# Designing a Minibinder against a Bacterial Acyl-CoA Thioesterase

The target is a bacterial acyl-CoA thioesterase.

Target sequence: MEGFNFVVPVEVRFRDLDLLGHVNNAVIITYLETARIRYRMALMETTSLADVGLILAEVTCTYRSPAYYGEVLEVGVRVSEIGNKSFVMEYRIEEQKTRRLVATARSVQVAYDYEHQQTVPLSDEFIARAEALEGRPLRRSAS

Starting binder sequence: SLSNLSLFELMAELAKEFGLYFSLGYDDDGDQKFVLRPPPDEDYDFDSYTDEDVNKQVKYRIELFEKYFGGDEESFEAFRLFLQ

Structure prediction before any mutation:
Amino acid sequence: MEGFNFVVPVEVRFRDLDLLGHVNNAVIITYLETARIRYRMALMETTSLADVGLILAEVTCTYRSPAYYGEVLEVGVRVSEIGNKSFVMEYRIEEQKTRRLVATARSVQVAYDYEHQQTVPLSDEFIARAEALEGRPLRRSAS
Amino acid sequence: SLSNLSLFELMAELAKEFGLYFSLGYDDDGDQKFVLRPPPDEDYDFDSYTDEDVNKQVKYRIELFEKYFGGDEESFEAFRLFLQ
């Protein structure tokens, strides 16, 4: 998938369908979640989800075409821009065989200290690893 | 337990009742659009979420979790993922 260095395959299950026979729009959001979590696990080289220092602040998803039972969806996910305490992720969902565009999406995650109930700056390690994976600077321009 | 429902699906459906900005509609090209976020202000910036903004969201999501899942251990792991 062009423009995405990290891609997660998701198989459409029968239980994912709505009454019209295509994937429920809310279930598409769970595919984004799967891809986002796997991205973070690969980025930080961990299989543990116990070290949660992020919160999902917003998600926007545009549905371009339906998905159907038995299809495999490829969910491309990338970090596009990093601020002080928040970062933007972008998503593209294509059907694996036909390359049909199913959805595009965007989300914002905030670094957060759950113990002290406060937002915190993103770590230099997180930023460096994200920039290495994406192959470019990600900090937003000062101007 | 909630083995077959995404916690995200449930929280997205309930966010409408509890004041999060949630929209499912169509863009200018006729494609469906889903939006879940705090209501925008005049000076929206992806990096401008305050502690107050985030704490309100965390409290709201915890309240939904307790109401619908009862706090069992398997559901708690799913809830922690949902916050991310």
């Amino acid at each position: 998938m062009e423009g995405f260095n990290f891609v997660v395959p998701v198989e459409v299950r029968f239980r994912d369908l709505d009454l019209l026979g295509h994937v429920n729009n809310a279930v598409i959001i769970t595919y984004l979640e799967t891809a986002r979590i796997r991205y973070r696990m690969a980025l930080m080289e961990t299989t543990s989800l116990a070290d949660v220092g992020l919160i999902l602040a917003e998600v926007t998803c545009t549905y371009r075409s339906p998905a159907y039972y038995g299809e495999v969806l490829e969910v491309g996910v990338r970090v596009s821009e990093i601020g002080n305490k928040s970062f933007v992720m972008e998503y593209r969902i294509e059907e694996q065989k036909t390359r049909r565009l199913v959805a595009t999406a965007r989300s914002v995650q905030v670094a957060y200290d759950y113990e002290h109930q406060q937002t915190v700056p993103l770590s230099d390690e997180f930023i460096a690893r994200a920039e290495a994976l994406e192959g470019r600077p990600l900090r937003r321009s000062a101007s | 337990s909630l083995s077959n429902l995404s916690l995200f699906e449930l929280m997205a459906e309930l966010a409408k009742e509890f004041g999060l900005y949630f929209s499912l509609g169509y863009d200018d090209d006729g494609d469906q659009k889903f939006v879940l976020r705090p209501p925008p202000d005049e000076d929206y910036d992806f990096d401008s979420y305050t502690d107050e903004d985030v704490n309100k969201q965390v409290k709201y999501r915890i309240e939904l979790f307790e109401k619908y899942f009862g706090g069992d251990e398997e559901s708690f792991e799913a809830f922690r993922l949902f916050l991310q």

Every structure and every binding effect described here is a model's prediction, not an experimental finding.

## Strand 2 at Thr60 and the loop at Arg140

Problem: Lys33 sits in strand 2 of the binder. What happens if K33Q trades its positive charge for a neutral amide?

Solution: Predicted binding is essentially unchanged, so the baseline stays as it is. Lys33 lies against the target's Thr60. Gln33 keeps that contact and adds a hydrogen bond to Thr62. One polar side chain replaces another beside polar threonines, which probably explains the small effect.

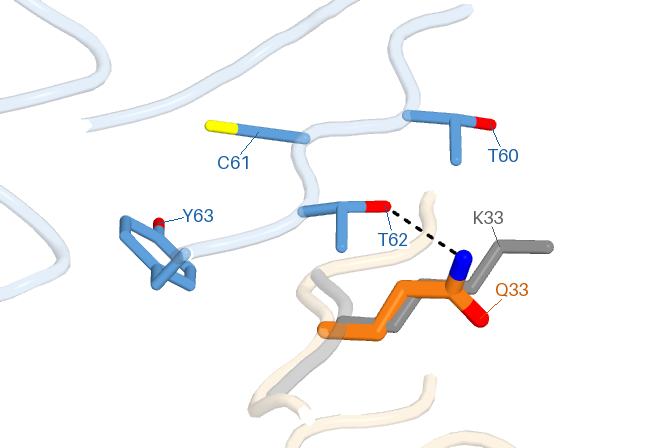
Close-up of K33Q with target residues Thr60, Cys61, Thr62 and Tyr63; the old side chain is gray, the new one orange and the target blue. These views use one predicted model apiece and draw its polar contacts as dashes; some don't hold up in repeat predictions, and the text doesn't count them.

Problem: Asp47 and Tyr49 share a binder loop. Can D47Q + Y49H, a neutral amide and a smaller ring, do the same work?

Solution: This variant is less likely to bind, by the model, and is dropped. In the baseline, Asp47 hydrogen-bonds to Ser86 and to the backbone of Asn84, Lys85 and Ser86, and forms a salt bridge with Arg140. Tyr49 rests on Ala57 and Val110 and hydrogen-bonds to Glu58. The model offers no trustworthy placement for the new pair. Losing the charge that faces Arg140 may hurt, but the two changes cannot be separated.

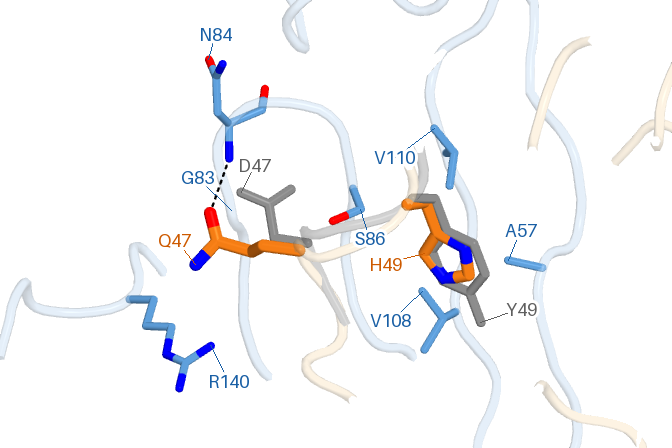
Close-up of D47Q + Y49H with target residues Ala57, Gly83, Asn84, Ser86, Val108, Val110 and Arg140.

## Helix 2, helix 3 and the C-terminal end

Problem: Val54 is in helix 2. Does one extra carbon, V54I, help?

Solution: It makes no real difference to the predicted ranking, and the baseline keeps valine. Val54 touches the target's Ile55, Tyr112 and Thr119; Ile54 holds all three and reaches Val110 as well. Both side chains are greasy and similar in size, so the added contact is probably worth little.

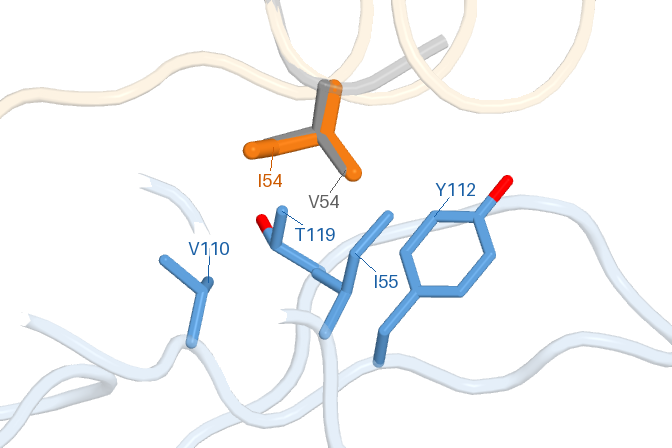
Close-up of V54I with target residues Ile55, Val110, Tyr112 and Thr119.

Problem: Leu81 belongs to helix 3. What does the polar change L81N cost?

Solution: Surprisingly little: the variant scores level with the baseline, which is retained. Leu81 nestles against the target's Ile37 and Leu49, whereas Asn81 only grazes Glu33 and Leu49. A polar group is a poor partner for those two residues, so the leucine contact presumably contributes little here.

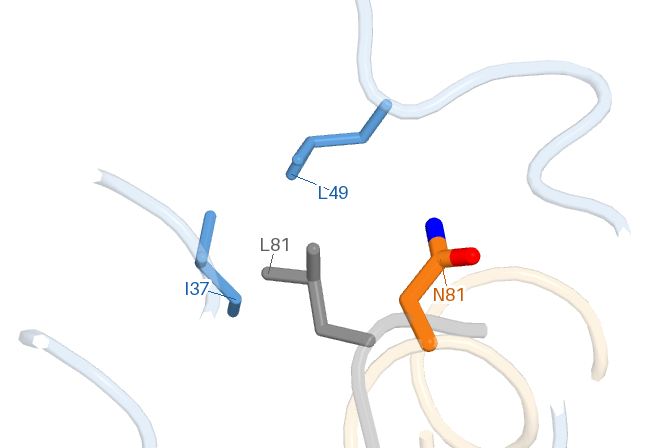
Close-up of L81N with target residues Ile37 and Leu49.

Problem: Gln84 is the binder's last residue. Could the aromatic change Q84F serve better?

Solution: Predicted binding stays about where it was, and Gln84 remains. The glutamine's hydrogen bond to Arg40 disappears, as expected for a side chain with no polar group. Contact with Val52 and the binder's backbone hydrogen bond to Arg36 both survive, which may be why the loss goes unnoticed.

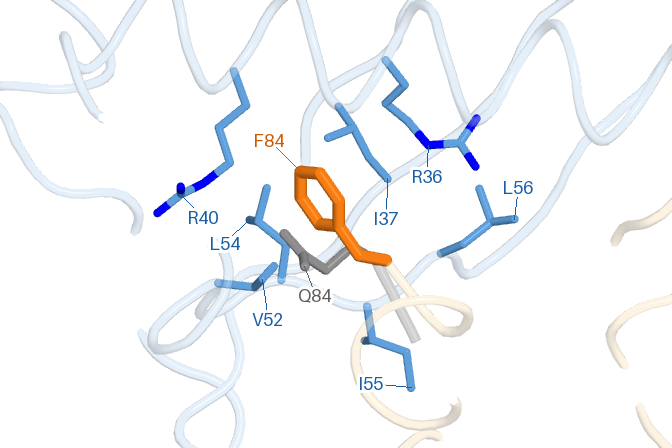
Close-up of Q84F with target residues Arg36, Ile37, Arg40, Val52, Leu54, Ile55 and Leu56.

Problem: Leu36 lies in strand 2 and Val54 in helix 2. Can L36N + V54T make both positions more polar?

Solution: The model ranks this variant about equal to the baseline, so neither change is carried forward. Asn36 preserves the backbone pairing with the target's Val59 and adds a side-chain hydrogen bond to that residue's backbone. Thr54 still meets Tyr112 and Thr119 but gives up Ile55. Gains and losses may offset each other, though the pair cannot be untangled.

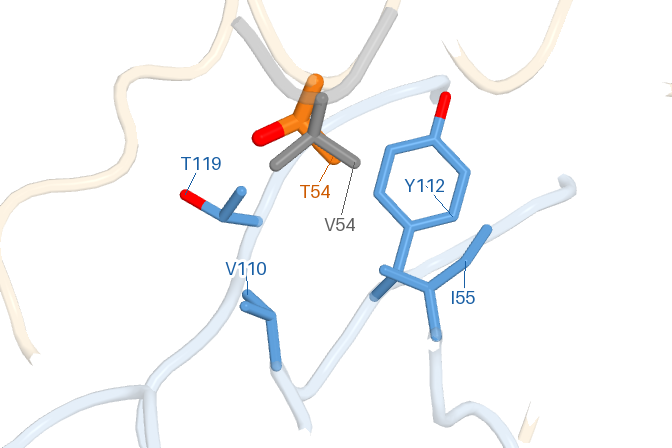
Close-up of V54T with target residues Ile55, Val110, Tyr112 and Thr119.

Problem: Leu83 is near the end of helix 3. Will L83N, polar and a little smaller, be accepted?

Solution: It is, in the sense that predicted binding barely moves; the baseline is kept. Leu83 leans on Tyr114 and pairs backbone to backbone with Leu56. Asn83 loses that pairing and merely brushes Leu54, Ile55 and Tyr114. The contacts would suggest a penalty, and they do not explain its absence.

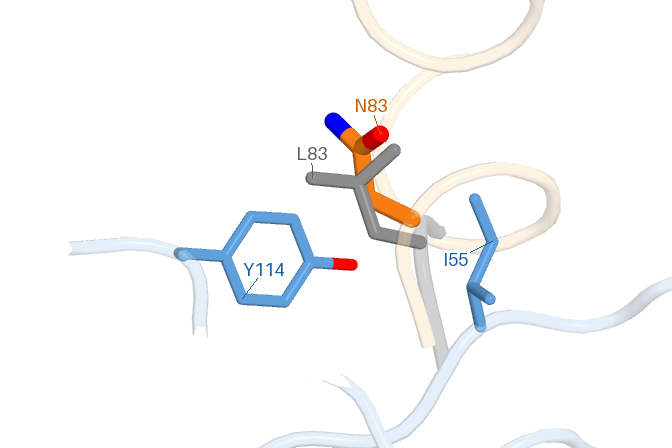
Close-up of L83N with target residues Ile55 and Tyr114.

## The acidic loop residues and Phe46

Problem: Asp31 and Asp47 are both loop acids. What if D31L + D47E removes one charge and lengthens the other side chain?

Solution: The variant scores below the baseline and is set aside. Asp31 forms a salt bridge with the target's Arg64, which leucine cannot do. Glu47 keeps its charge but is longer than the aspartate that bonds around Asn84 to Ser86. Either change could be responsible, and the model places neither new side chain reliably.

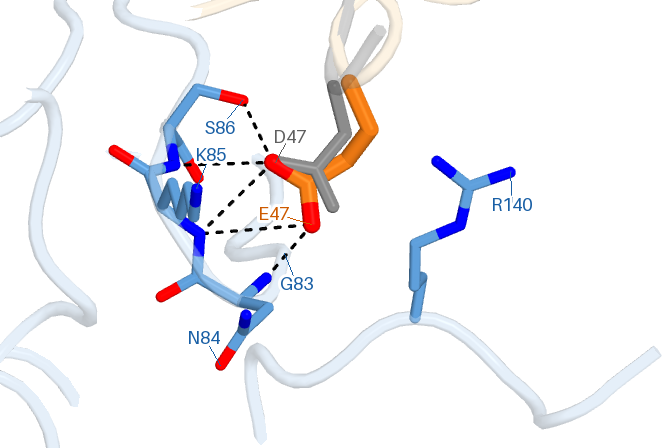
Close-up of D47E with target residues Gly83, Asn84, Lys85, Ser86 and Arg140.

Problem: Phe46 sits one residue before Asp47. Does F46Y, which adds a hydroxyl, pay off?

Solution: Predicted binding is roughly unchanged, and phenylalanine stays in the baseline. Phe46 spreads over Glu81, Ile82, Gly83, Ser86, Val88, Val108 and Arg140. Tyr46 instead meets Ala57, Glu58 and Val108, with a hydrogen bond to Glu58. Meanwhile the binder's Tyr44 and Tyr49 lose their own hydrogen bonds to Glu58, so the new polar contact probably just replaces others.

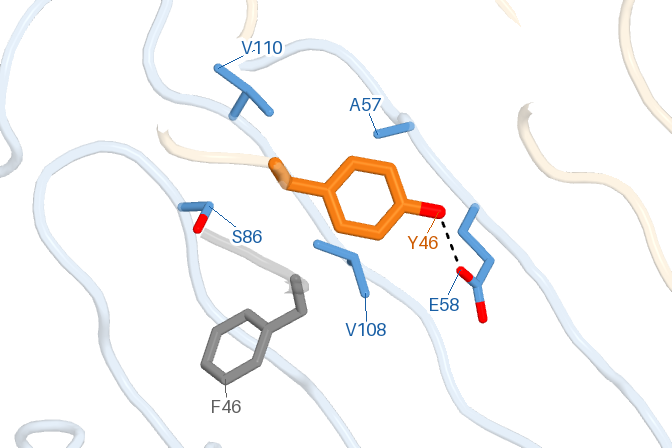
Close-up of F46Y, with the old binder laid onto the new pose, and target residues Ala57, Glu58, Ser86, Val108 and Val110.

## Helix 1 and the strand 2 core

Problem: Phe8 is in helix 1 and Leu83 in helix 3. Does F8L + L83M, one greasy side chain for another at each site, shift the result?

Solution: Hardly at all, by the model, so the baseline holds. Phe8 contacts the target's Ile29, while Leu8 moves to Ala26. Met83 keeps the backbone pairing with Leu56 but not the contact with Tyr114. Both sites stay nonpolar, which may be why the combination is tolerated.

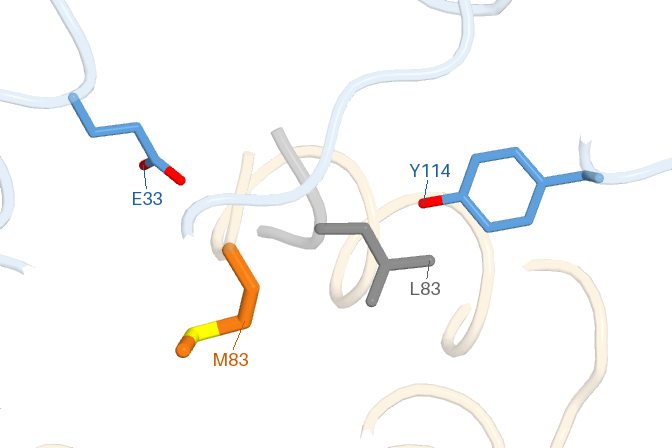
Close-up of L83M with target residues Glu33 and Tyr114.

Problem: Phe34 is in the middle of strand 2. Is its ring needed, or will F34L do?

Solution: The two score alike, and the baseline retains the ring. Phe34 touches Ile29, Val59 and Tyr63 and pairs through its backbone with Cys61. Leu34 drops only Val59. Since leucine is also hydrophobic, it seems able to fill most of the same role.

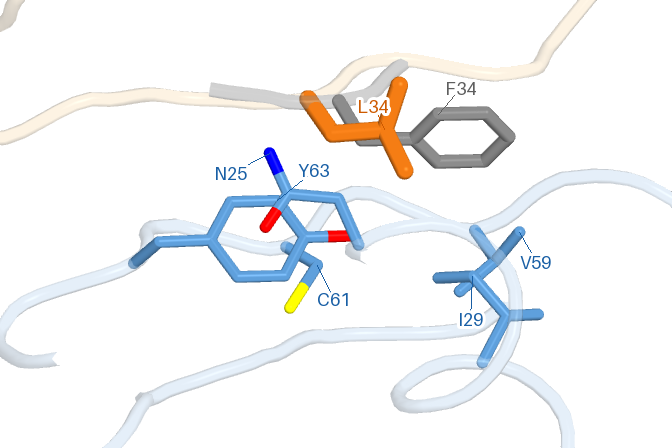
Close-up of F34L with target residues Asn25, Ile29, Val59, Cys61 and Tyr63.

Problem: Gln32 lies in strand 2 and Tyr44 in a loop. What follows from Q32P + Y44Q?

Solution: This variant scores far above the baseline and replaces it, so both changes are carried forward. Pro32 loses the side-chain hydrogen bond to Asn25 but keeps the contact and backbone pairing with Tyr63. Gln44 has no steady target contact, where Tyr44 had bonded to Glu58. Elsewhere, the binder's Asp27 gains a salt bridge with Arg64. That attraction of opposite charges may help, but the contacts do not account for so large a gain, nor show which change matters.

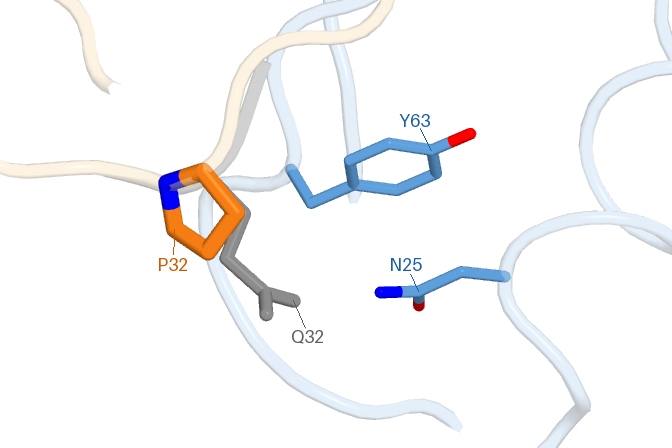
Close-up of Q32P with target residues Asn25 and Tyr63.

## Charged partners, helix 1 and a residue off the interface

Problem: With Pro32 and Gln44 in place, can R37M + D47Y replace a strand 2 charge and a loop charge with uncharged side chains?

Solution: Predicted binding is sharply reduced, and the baseline stands. Arg37 lies along Glu58, and Asp47 makes its hydrogen bonds around Ser86 and a salt bridge with Arg140. Neither methionine nor tyrosine carries a charge for these partners, a likely handicap. No dependable pose emerges, and the blame cannot be divided.

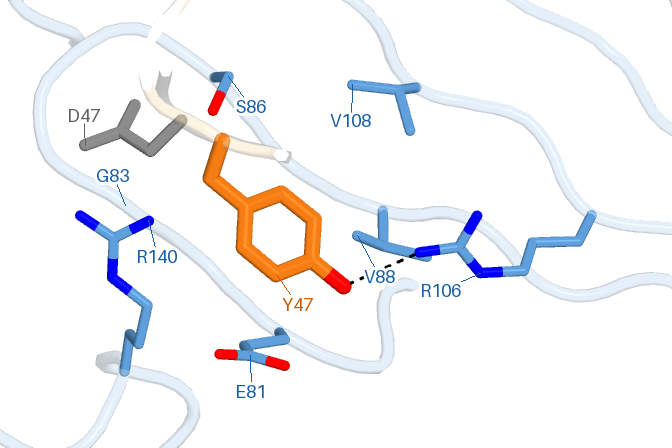
Close-up of D47Y with target residues Glu81, Gly83, Ser86, Val88, Arg106, Val108 and Arg140.

Problem: Phe8 is in helix 1 and Arg80 in helix 3. How does F8Y + R80Q fare?

Solution: Much worse, by the model, so both residues revert. Phe8 touches Asn25 and Ala26; Tyr8 keeps only Ala26. Arg80 rests on Leu49, and Gln80 finds no steady partner. The added hydroxyl may suit Ala26 poorly, but the shorter Gln80 could equally be at fault.

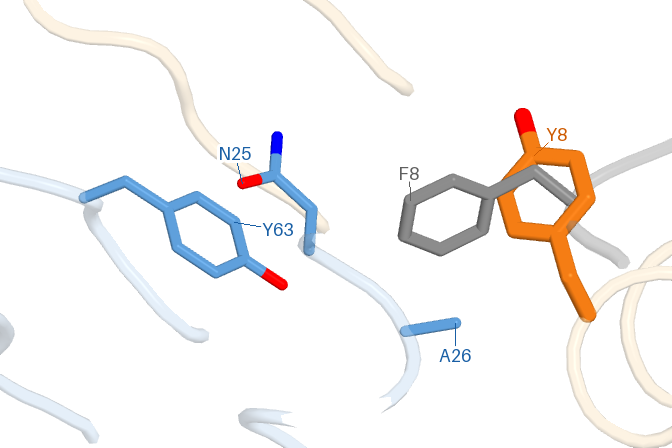
Close-up of F8Y with target residues Asn25, Ala26 and Tyr63.

Problem: Phe69 is in helix 2 and makes no steady contact with the target. Does F69Y matter at all?

Solution: Yes, strongly: the variant is far less likely to bind, by the model, and is rejected. Tyr69 does not contact the target either. Other binder residues shift, with Asp27 leaving Thr62 and Phe34 leaving Cys61, but these contacts do not explain so large a drop.

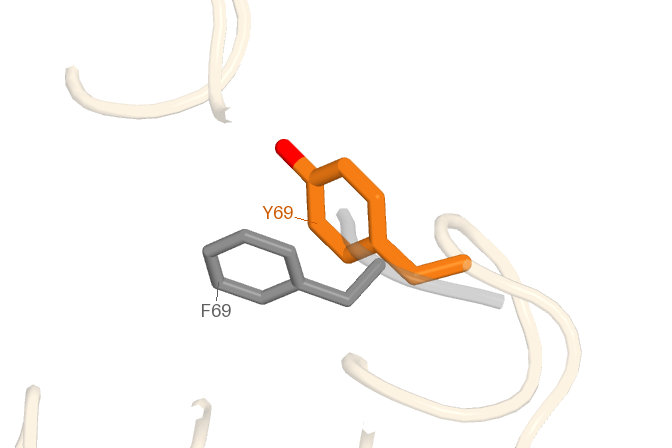
Close-up of F69Y, with the old binder laid onto the new pose; no target residue is close enough to be drawn.

## Helix 3 again, and the strand 2 turn

Problem: Leu83 now touches Ile55 and Tyr114. What does the shorter L83V do?

Solution: Predicted binding is improved, and Val83 joins the baseline. It keeps Tyr114 but loses Ile55 and the backbone pairing with Leu56, while the neighboring Gln84 gains contact with Tyr114. A smaller hydrophobic side chain may simply fit better beside that ring, though the contact list alone would not predict a gain.

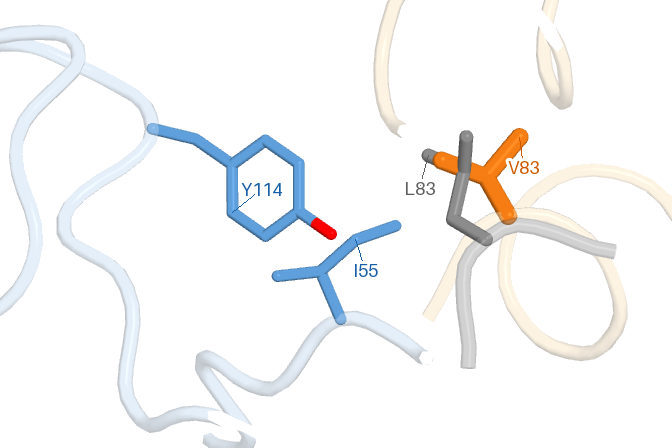
Close-up of L83V with target residues Ile55 and Tyr114.

Problem: Can D47S + Q84L trade the loop acid for a small hydroxyl and make the last residue greasy?

Solution: The model puts this variant far below the baseline, which remains unchanged. Ser47 loses the hydrogen bonds to Ser86 and to the backbone of residues 84 to 86, and only skims Arg140. Leu84 gains Ile55 and a backbone pairing with Leu56. The loss of aspartate's charge and bonds is a plausible cause, but not an isolated one.

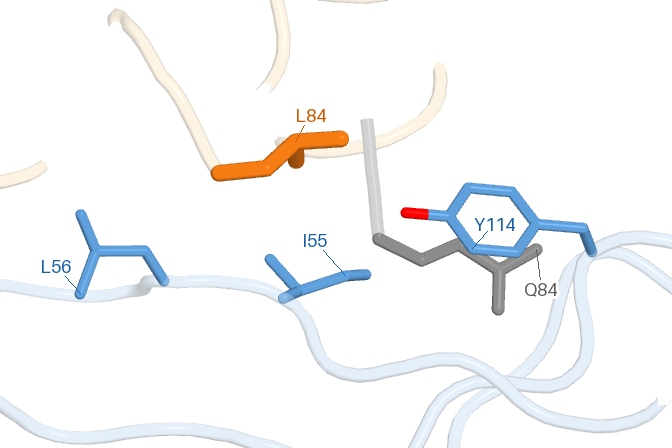
Close-up of Q84L, with the old binder laid onto the new pose, and target residues Ile55, Leu56 and Tyr114.

Problem: Pro38 is in the loop just after strand 2. What if P38D puts a charge there?

Solution: Predicted binding falls steeply, and proline stays. Both side chains make only slight contact with Ala57, so the direct contacts say little. Proline's ring restrains the backbone and aspartate's side chain does not, which may matter more than the touch itself.

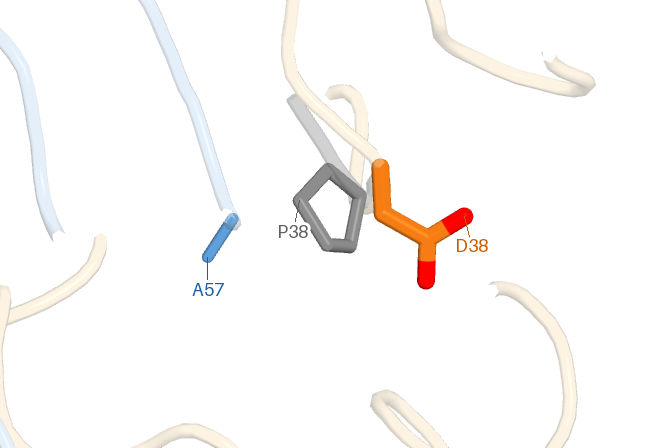
Close-up of P38D with target residue Ala57.

Problem: Would D31N + P38A, a lost charge and a lost ring, be gentler?

Solution: No; this variant also scores far below the baseline and is discarded. Asn31 touches Thr62 and Arg64 but cannot form Asp31's salt bridge, and Asp27's salt bridge with Arg64 goes too. Ala38 even gains a backbone pairing with Ala57. Weaker charge pairing at Arg64 is a reasonable suspect, with the lost proline another.

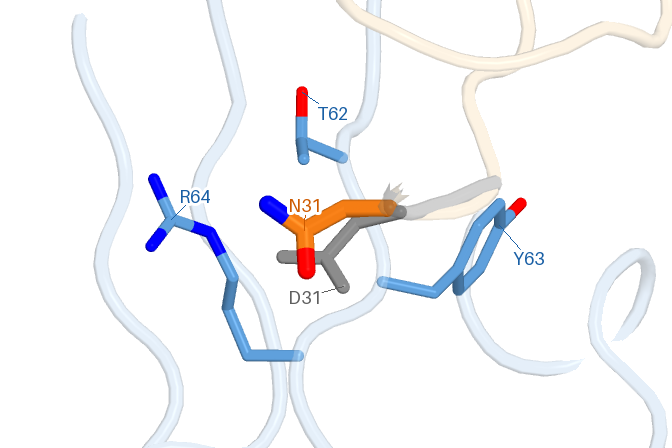
Close-up of D31N with target residues Thr62, Tyr63 and Arg64.

## The final design

The best-scoring design carries Q32P + Y44Q + L83V, and the model ranks it far above the start.

Final binder sequence: SLSNLSLFELMAELAKEFGLYFSLGYDDDGDPKFVLRPPPDEDQDFDSYTDEDVNKQVKYRIELFEKYFGGDEESFEAFRLFVQ

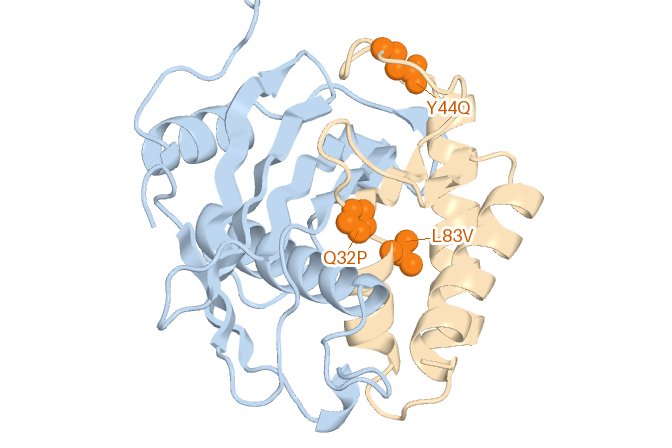
The whole final complex, with the target pale blue, the binder pale orange and the side chains that differ from the start as orange spheres.

## What this target wants from a binder

The predictions favor an acid at binder position 47, within reach of Ser86 and the backbone of Asn84 to Ser86. Glutamine, glutamate, tyrosine and serine all accompany a drop there, though always alongside a second change. Acids at 27 and 31 suit the target's Arg64, with the same doubt about position 31.

Strand 2 pairs by backbone with Val59, Cys61 and Tyr63. Proline at 32 belongs to the largest gain, inseparable from glutamine at 44. Position 34 wants a hydrophobic side chain, and leucine matches phenylalanine. Near Tyr114, position 83 does best with valine; asparagine is merely neutral, as is methionine when paired with F8L.

Positions 33, 54, 81 and 84 look forgiving, at least in the starting background, so new contacts there promise little. The predictions advise against disturbing Pro38 or Phe69, although neither grips the target firmly, and against putting tyrosine at 8 together with glutamine at 80. Above all, they warn that counting contacts is a poor guide: the two steps forward both lose some.